# Binder mutations against an archaeal peptidyl-prolyl cis-trans isomerase C

The target is peptidyl-prolyl cis-trans isomerase C from Archaea.

Target sequence: MGKGKYGKGYDKKGQASKGSGSKSEGAPIRGGKIKASHILVDKFSRAQELHEDVQTGENFENLARQFSTCSSKKKGGNLGEFAKGDMVAEFWNACTKLKINEISQPVKSQYGYHIIKRTG

Starting minibinder: QQQQQQERAALMSEAELRQEIRDRFEARLPYLPNEAALRRLMLQIEREYGSERAKRIARETYRVMLERFRAQ

A model of the two together, with the target as the first chain:
């Protein structure tokens, strides 16, 4: 059974039968590193609105430039590349569940609410 | 990638480079689990920019960020 395919749940391929990423498995992690961007806002309701806006077609990077309170807004929310252990486990785990270009539900930190987009 | 950062950094003023490096640290602060991760970020910035000027700025900025991290 080389290919890895088949009846067990070890290797689930996301299918886009729905327009949103509802499955818990994300894109493969290459070289032990992930790339991500985020939008940081003060209120949960605003984070929810921005999440919806991206899901309906708004450009994530433009929304980051307009609304993020983080200095990464200057680069469209880009946080760059990181390995496991470079970020808190909650952030890393949220990223591992995302497909490329998929965004997370709002994530709380002491700085507010984050919407995370996985870019690699 | 590091090549592109080194080329951009060579074109930046001292003030611009300081602000960019500070922005890199500040963007990561909500997600850093410990001081070792902050130090690894400093080292990553040093590698990406490469120059002795950038390394000096990264270390100076790191000291400020370390104080902020400890105060959280």
């Amino acid at each position: 059974m080389g290919k890895g395919k088949y009846g067990k749940g070890y290797d689930k391929k996301g299918q886009a039968s729905k327009g949103s990423g509802s499955k818990s498995e994300g894109a493969p992690i290459r070289g032990g590193k992930i790339k991500a961007s985020h939008i940081l806002v003060d209120k949960f309701s605003r984070a929810q609105e921005l999440h919806e806006d991206v899901q309906t077609g708004e450009n994530f990077e433009n929304l980051a430039r307009q609304f993020s309170t983080c200095s990464s807004k200057k680069k469209g929310g880009n946080l760059g590349e990181f390995a496991k252990g470079d970020m808190v486990a909650e952030f890393w785990n949220a990223c591992t569940k995302l497909k490329i270009n998929e965004i997370s539900q709002p994530v709380k930190s002491q700085y507010g609410y984050h919407i995370i987009k996985r870019t690699g | 990638q590091q090549q592109q950062q080194q080329e951009r950094a060579a074109l930046m003023s001292e003030a611009e480079l300081r602000q960019e490096i500070r922005d890199r640290f500040e963007a990561r602060l909500p997600y850093l689990p410990n001081e070792a991760a902050l130090r690894r970020l400093m080292l990553q910035i040093e590698r990406e920019y490469g120059s002795e000027r950038a390394k000096r700025i990264a270390r100076e900025t790191y000291r400020v960020m370390l104080e902020r991290f400890r105060a959280q």

All structures and binding changes here are computed predictions, and none is confirmed by measurement.

## R40K

Q: Binder R40, in helix 3, forms a salt bridge with target D86 and a hydrogen bond to the target's G85 backbone. Can lysine substitute?

A: Predicted affinity falls sharply, and the design has no reliable pose. Lysine keeps the charge, so arginine's reach and forked hydrogen-bonding group probably matter too.

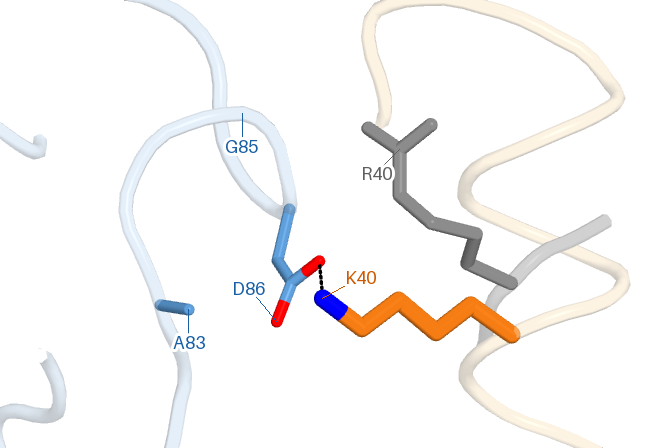
R40K near target A83, G85 and D86, with the old side chain gray, the new one orange and target residues blue. Here and below, any dashes link polar atoms that lie close in one sampled model; the discussion ignores those that don't recur across predictions.

## R40I

Q: What if isoleucine replaces binder R40 against target G85 and D86?

A: The calculation strongly disfavors it and finds no dependable placement. A hydrocarbon side chain can supply neither polar interaction, which likely explains the loss.

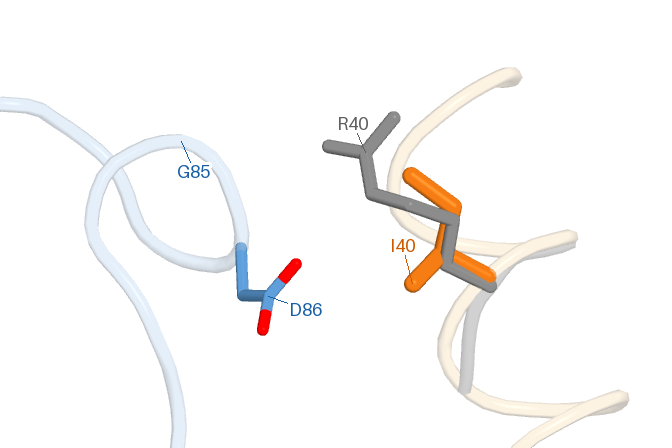
R40I, overlaid on the parent pose, with target G85 and D86.

## R40Y

Q: Tyrosine can donate a hydrogen bond. How does it fare in binder R40's place beside target G85 and D86?

A: Computed binding goes far down, leaving the pose uncertain. One neutral hydroxyl is presumably a poor substitute for a charged group with several donors.

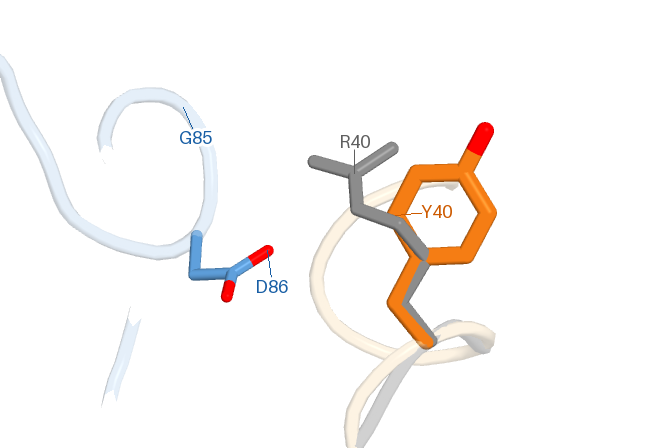
R40Y, overlaid on the parent pose, with target G85 and D86.

## R28E

Q: Binder R28, in helix 2, hydrogen-bonds to the backbone of target L79 and E81 and rests against target M87. What does glutamate do here?

A: Predicted affinity falls steeply, with no trustworthy pose. Glutamate cannot donate to backbone carbonyls and may also repel target E81.

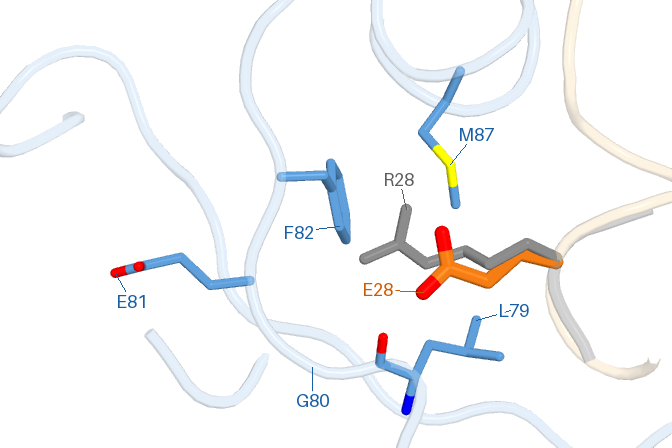
R28E, overlaid on the parent pose, with target L79, E81 and M87.

## E20Q

Q: Binder E20, in helix 2, forms a salt bridge with target K75. What follows from swapping its acid for an amide?

A: Computed binding goes down, and the design's placement becomes unclear. Glutamine is similar in size, which points to the missing charge.

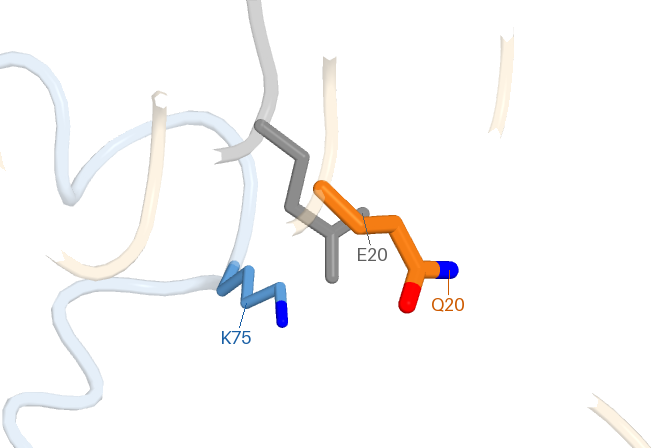
E20Q beside target K75.

## Y31H

Q: Binder Y31, in a loop, hydrogen-bonds to target H38 and H114, and packs against both and against L79, M87 and F91. Its backbone bonds to target V88. How does histidine compare?

A: Histidine is disfavored by the calculation, and no convincing pose emerges. It may keep a ring's steric demands without reproducing tyrosine's contacts.

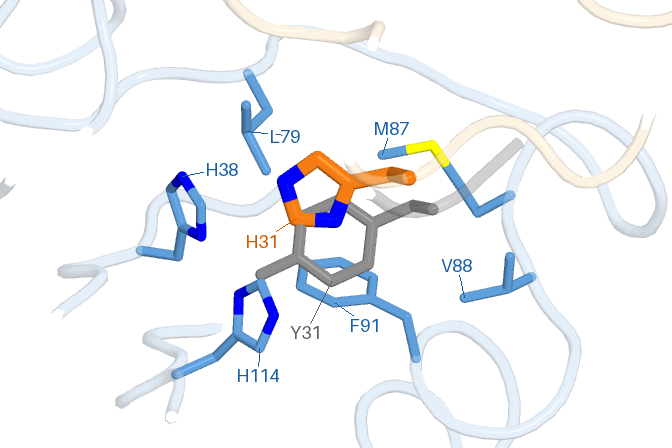
Y31H among target H38, L79, M87, V88, F91 and H114.

## R28I

Q: Binder R28 touches target M87 and bonds to the backbone of target L79 and E81. How does nonpolar isoleucine fare?

A: Predicted affinity falls a long way, without a credible pose. Like glutamate, isoleucine lacks arginine's reach and donors, suggesting that packing alone is insufficient.

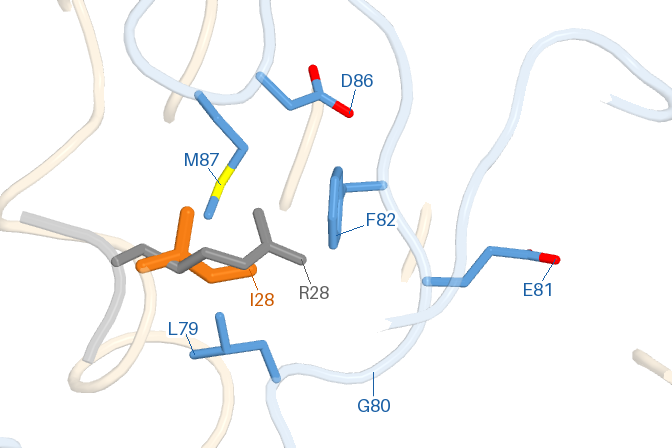
R28I with target L79, E81 and M87.

## E20F

Q: What happens when phenylalanine replaces binder E20, the partner of target K75?

A: Computed binding goes down heavily, and the pose is unresolved. The charge is lost, as with glutamine, and a bulky hydrophobic ring may add a further cost.

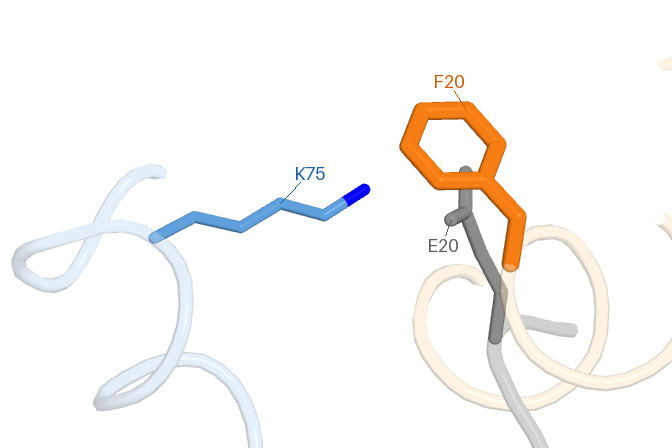
E20F beside target K75.

## R40A

Q: Alanine trims binder R40, which contacts target G85 and D86, to a methyl group. What is the effect?

A: This design is strongly disfavored by the calculation and cannot be placed reliably. All four replacements appear to miss arginine's combination of charge and hydrogen bonding. The parent sequence remains the starting one.

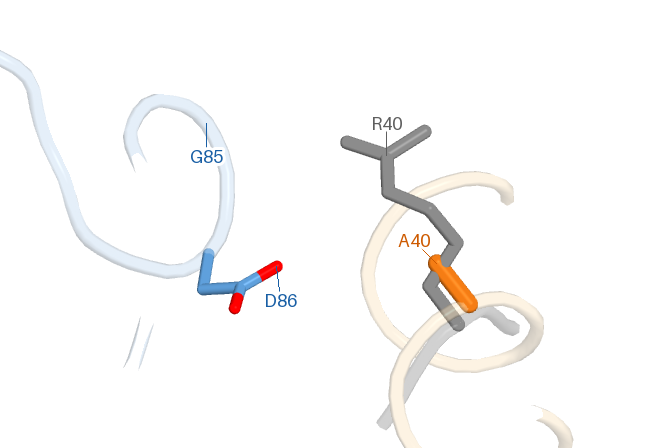
R40A with target G85 and D86.

## P30M

Q: Binder P30, in a loop, lies against target Y111 and H114. What does methionine change?

A: Predicted affinity rises, and P30M enters the parent sequence. M30 contacts target H38, L40, C70 and Y111, so its long, flexible side chain probably fills nonpolar space beyond proline's reach. Elsewhere, binder E20 gains packing against target K75, while binder Q72 loses a hydrogen bond to target Y111.

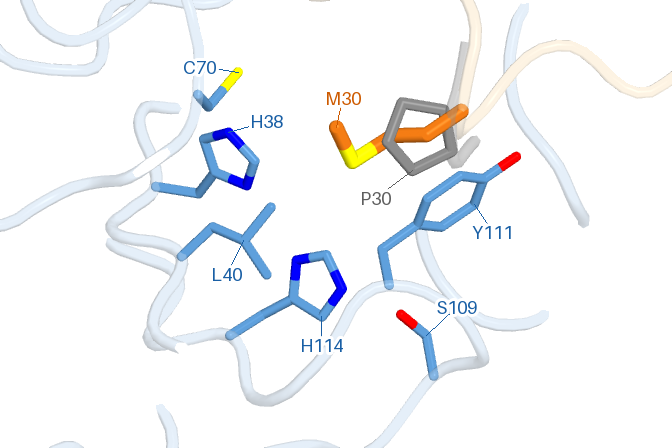
P30M among target H38, L40, C70, Y111 and H114.

## D23W

Q: Binder D23, in helix 2, touches target S71 and K74, with a backbone hydrogen bond to the first and a salt bridge to the second. How does tryptophan do?

A: Computed binding goes down. W23 keeps only packing against target K74, while binder E20 and M30 lose packing with target K75 and H38, respectively. The large ring may push the helix out of position.

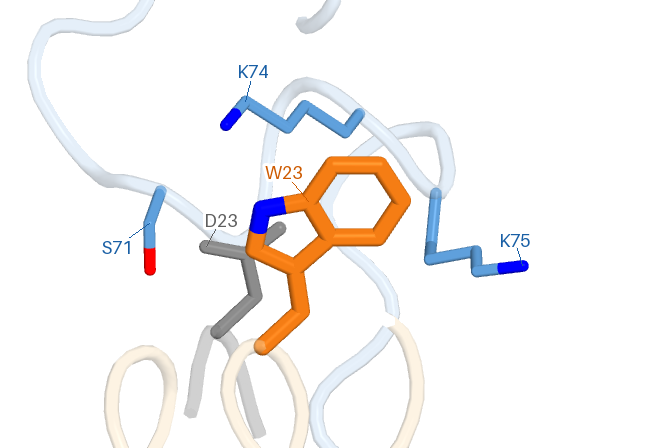
D23W with target S71, K74 and K75.

## Y49R

Q: Binder Y49, in helix 3, only grazes target K75. What does arginine bring?

A: The calculation disfavors it. R49 puts positive charge near target K75, making repulsion a likely cause, even though binder R8 no longer sits close to that lysine.

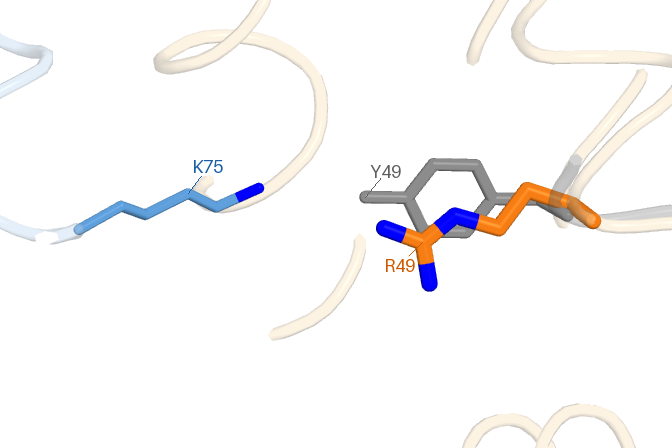
Y49R beside target K75.

## Y31T

Q: Binder Y31 contacts target H38, L79, M87, F91 and H114 and bonds backbone to backbone with target V88. What happens with the smaller threonine?

A: Computed binding goes up, and Y31T joins P30M in the parent sequence. T31 keeps only target L79, M87 and the V88 bond, while binder L32 gains a backbone hydrogen bond to target Y111. Binder E20 loses its salt bridge and packing with target K75, and binder R8's positive charge is no longer near it.

Dropping the ring, which histidine does not do, may let the loop settle differently. The histidine design lacks M30, however, so the comparison is imperfect.

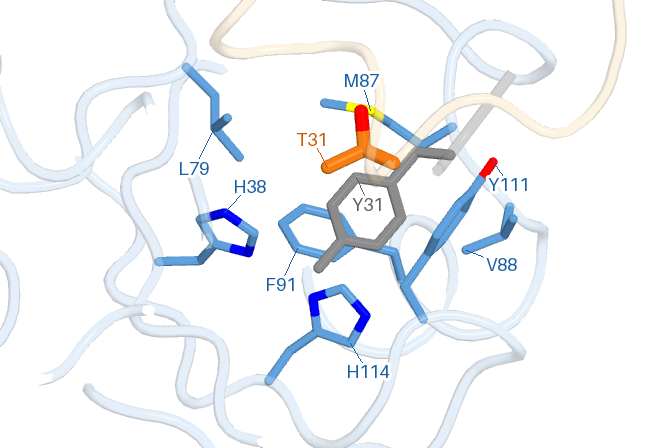
Y31T among target H38, L79, M87, V88, F91, Y111 and H114.

## D23A

Q: Binder D23 now has just its salt bridge with target K74. What does alanine do?

A: Predicted affinity is essentially unchanged, and the parent sequence keeps D23. A23 makes no lasting target contact. The bridge seems to contribute little, suggesting that tryptophan's cost comes from bulk.

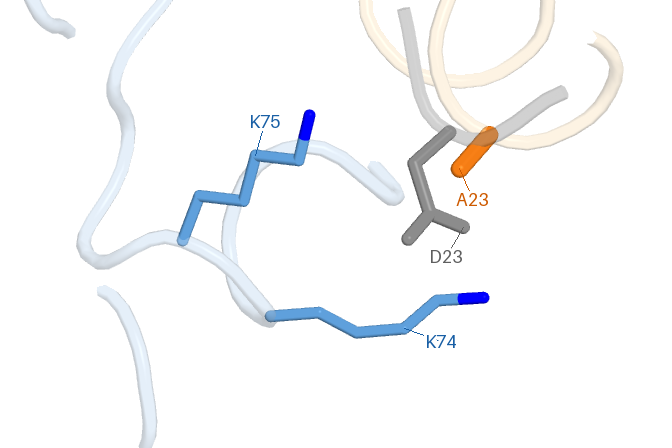
D23A with target K74 and K75.

## T31N

Q: Binder T31 sits against target L79 and M87, with its backbone bonded to target V88. How does asparagine compare?

A: Predicted affinity falls. N31 keeps target M87 and the V88 bond but trades L79 for F91, and binder A27 gains a backbone hydrogen bond to target S71. The contacts do not clearly explain the drop, though asparagine, like histidine, may be too polar here.

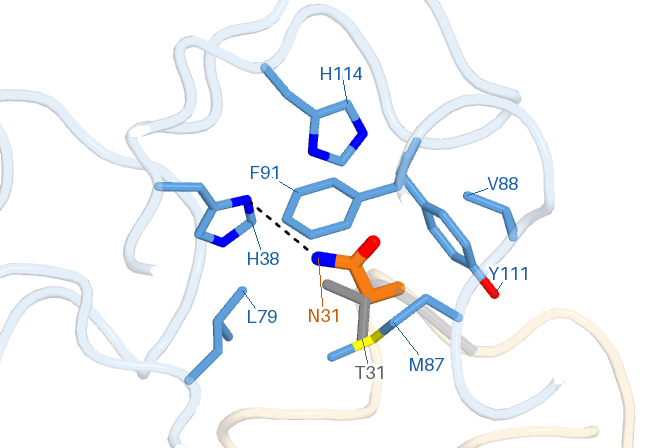
T31N with target L79, M87, V88 and F91.

## Q72L

Q: In the current parent sequence, the binder's terminal Q72 again hydrogen-bonds to target Y111. What does leucine change?

A: Computed binding holds about level, and the mutation is not kept. L72 only brushes target Y111, so this bond at the chain's end is probably dispensable.

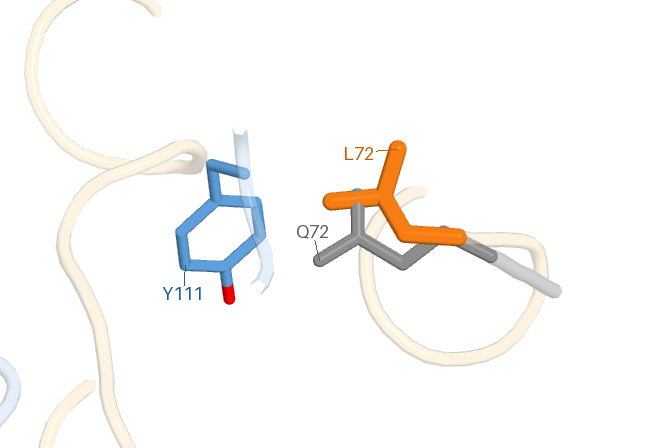
Q72L beside target Y111.

## What this target wants

The best design is P30M+Y31T, with a confidently modelled interface and predicted affinity far above the start.

Final sequence: QQQQQQERAALMSEAELRQEIRDRFEARLMTLPNEAALRRLMLQIEREYGSERAKRIARETYRVMLERFRAQ

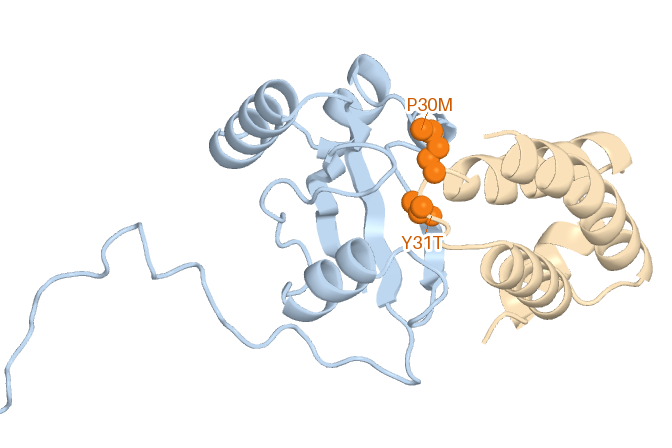
The final complex, with the target pale blue, the binder pale orange and the changed side chains as orange spheres.

The predictions favor arginine at two binder positions: R28, bonding to the backbone of target L79 and E81, and R40, engaging target G85 and D86. Every tested replacement of either is strongly disfavored, even lysine at 40.

In the binder loop, they favor a long, flexible, nonpolar residue at 30, where methionine meets target L40, C70 and Y111. At 31 they favor compact threonine against target L79 and M87, with its backbone bonded to target V88. Histidine and asparagine there are each disfavored against their own parent sequence.

Glutamate is preferred at binder position 20 in the starting design, although its salt bridge is absent from the final model. Binder D23 and Q72 tolerate alanine and leucine, respectively. The calculations argue against a bulky ring at binder position 20 or 23, and against positive charge at binder position 49, next to target K75.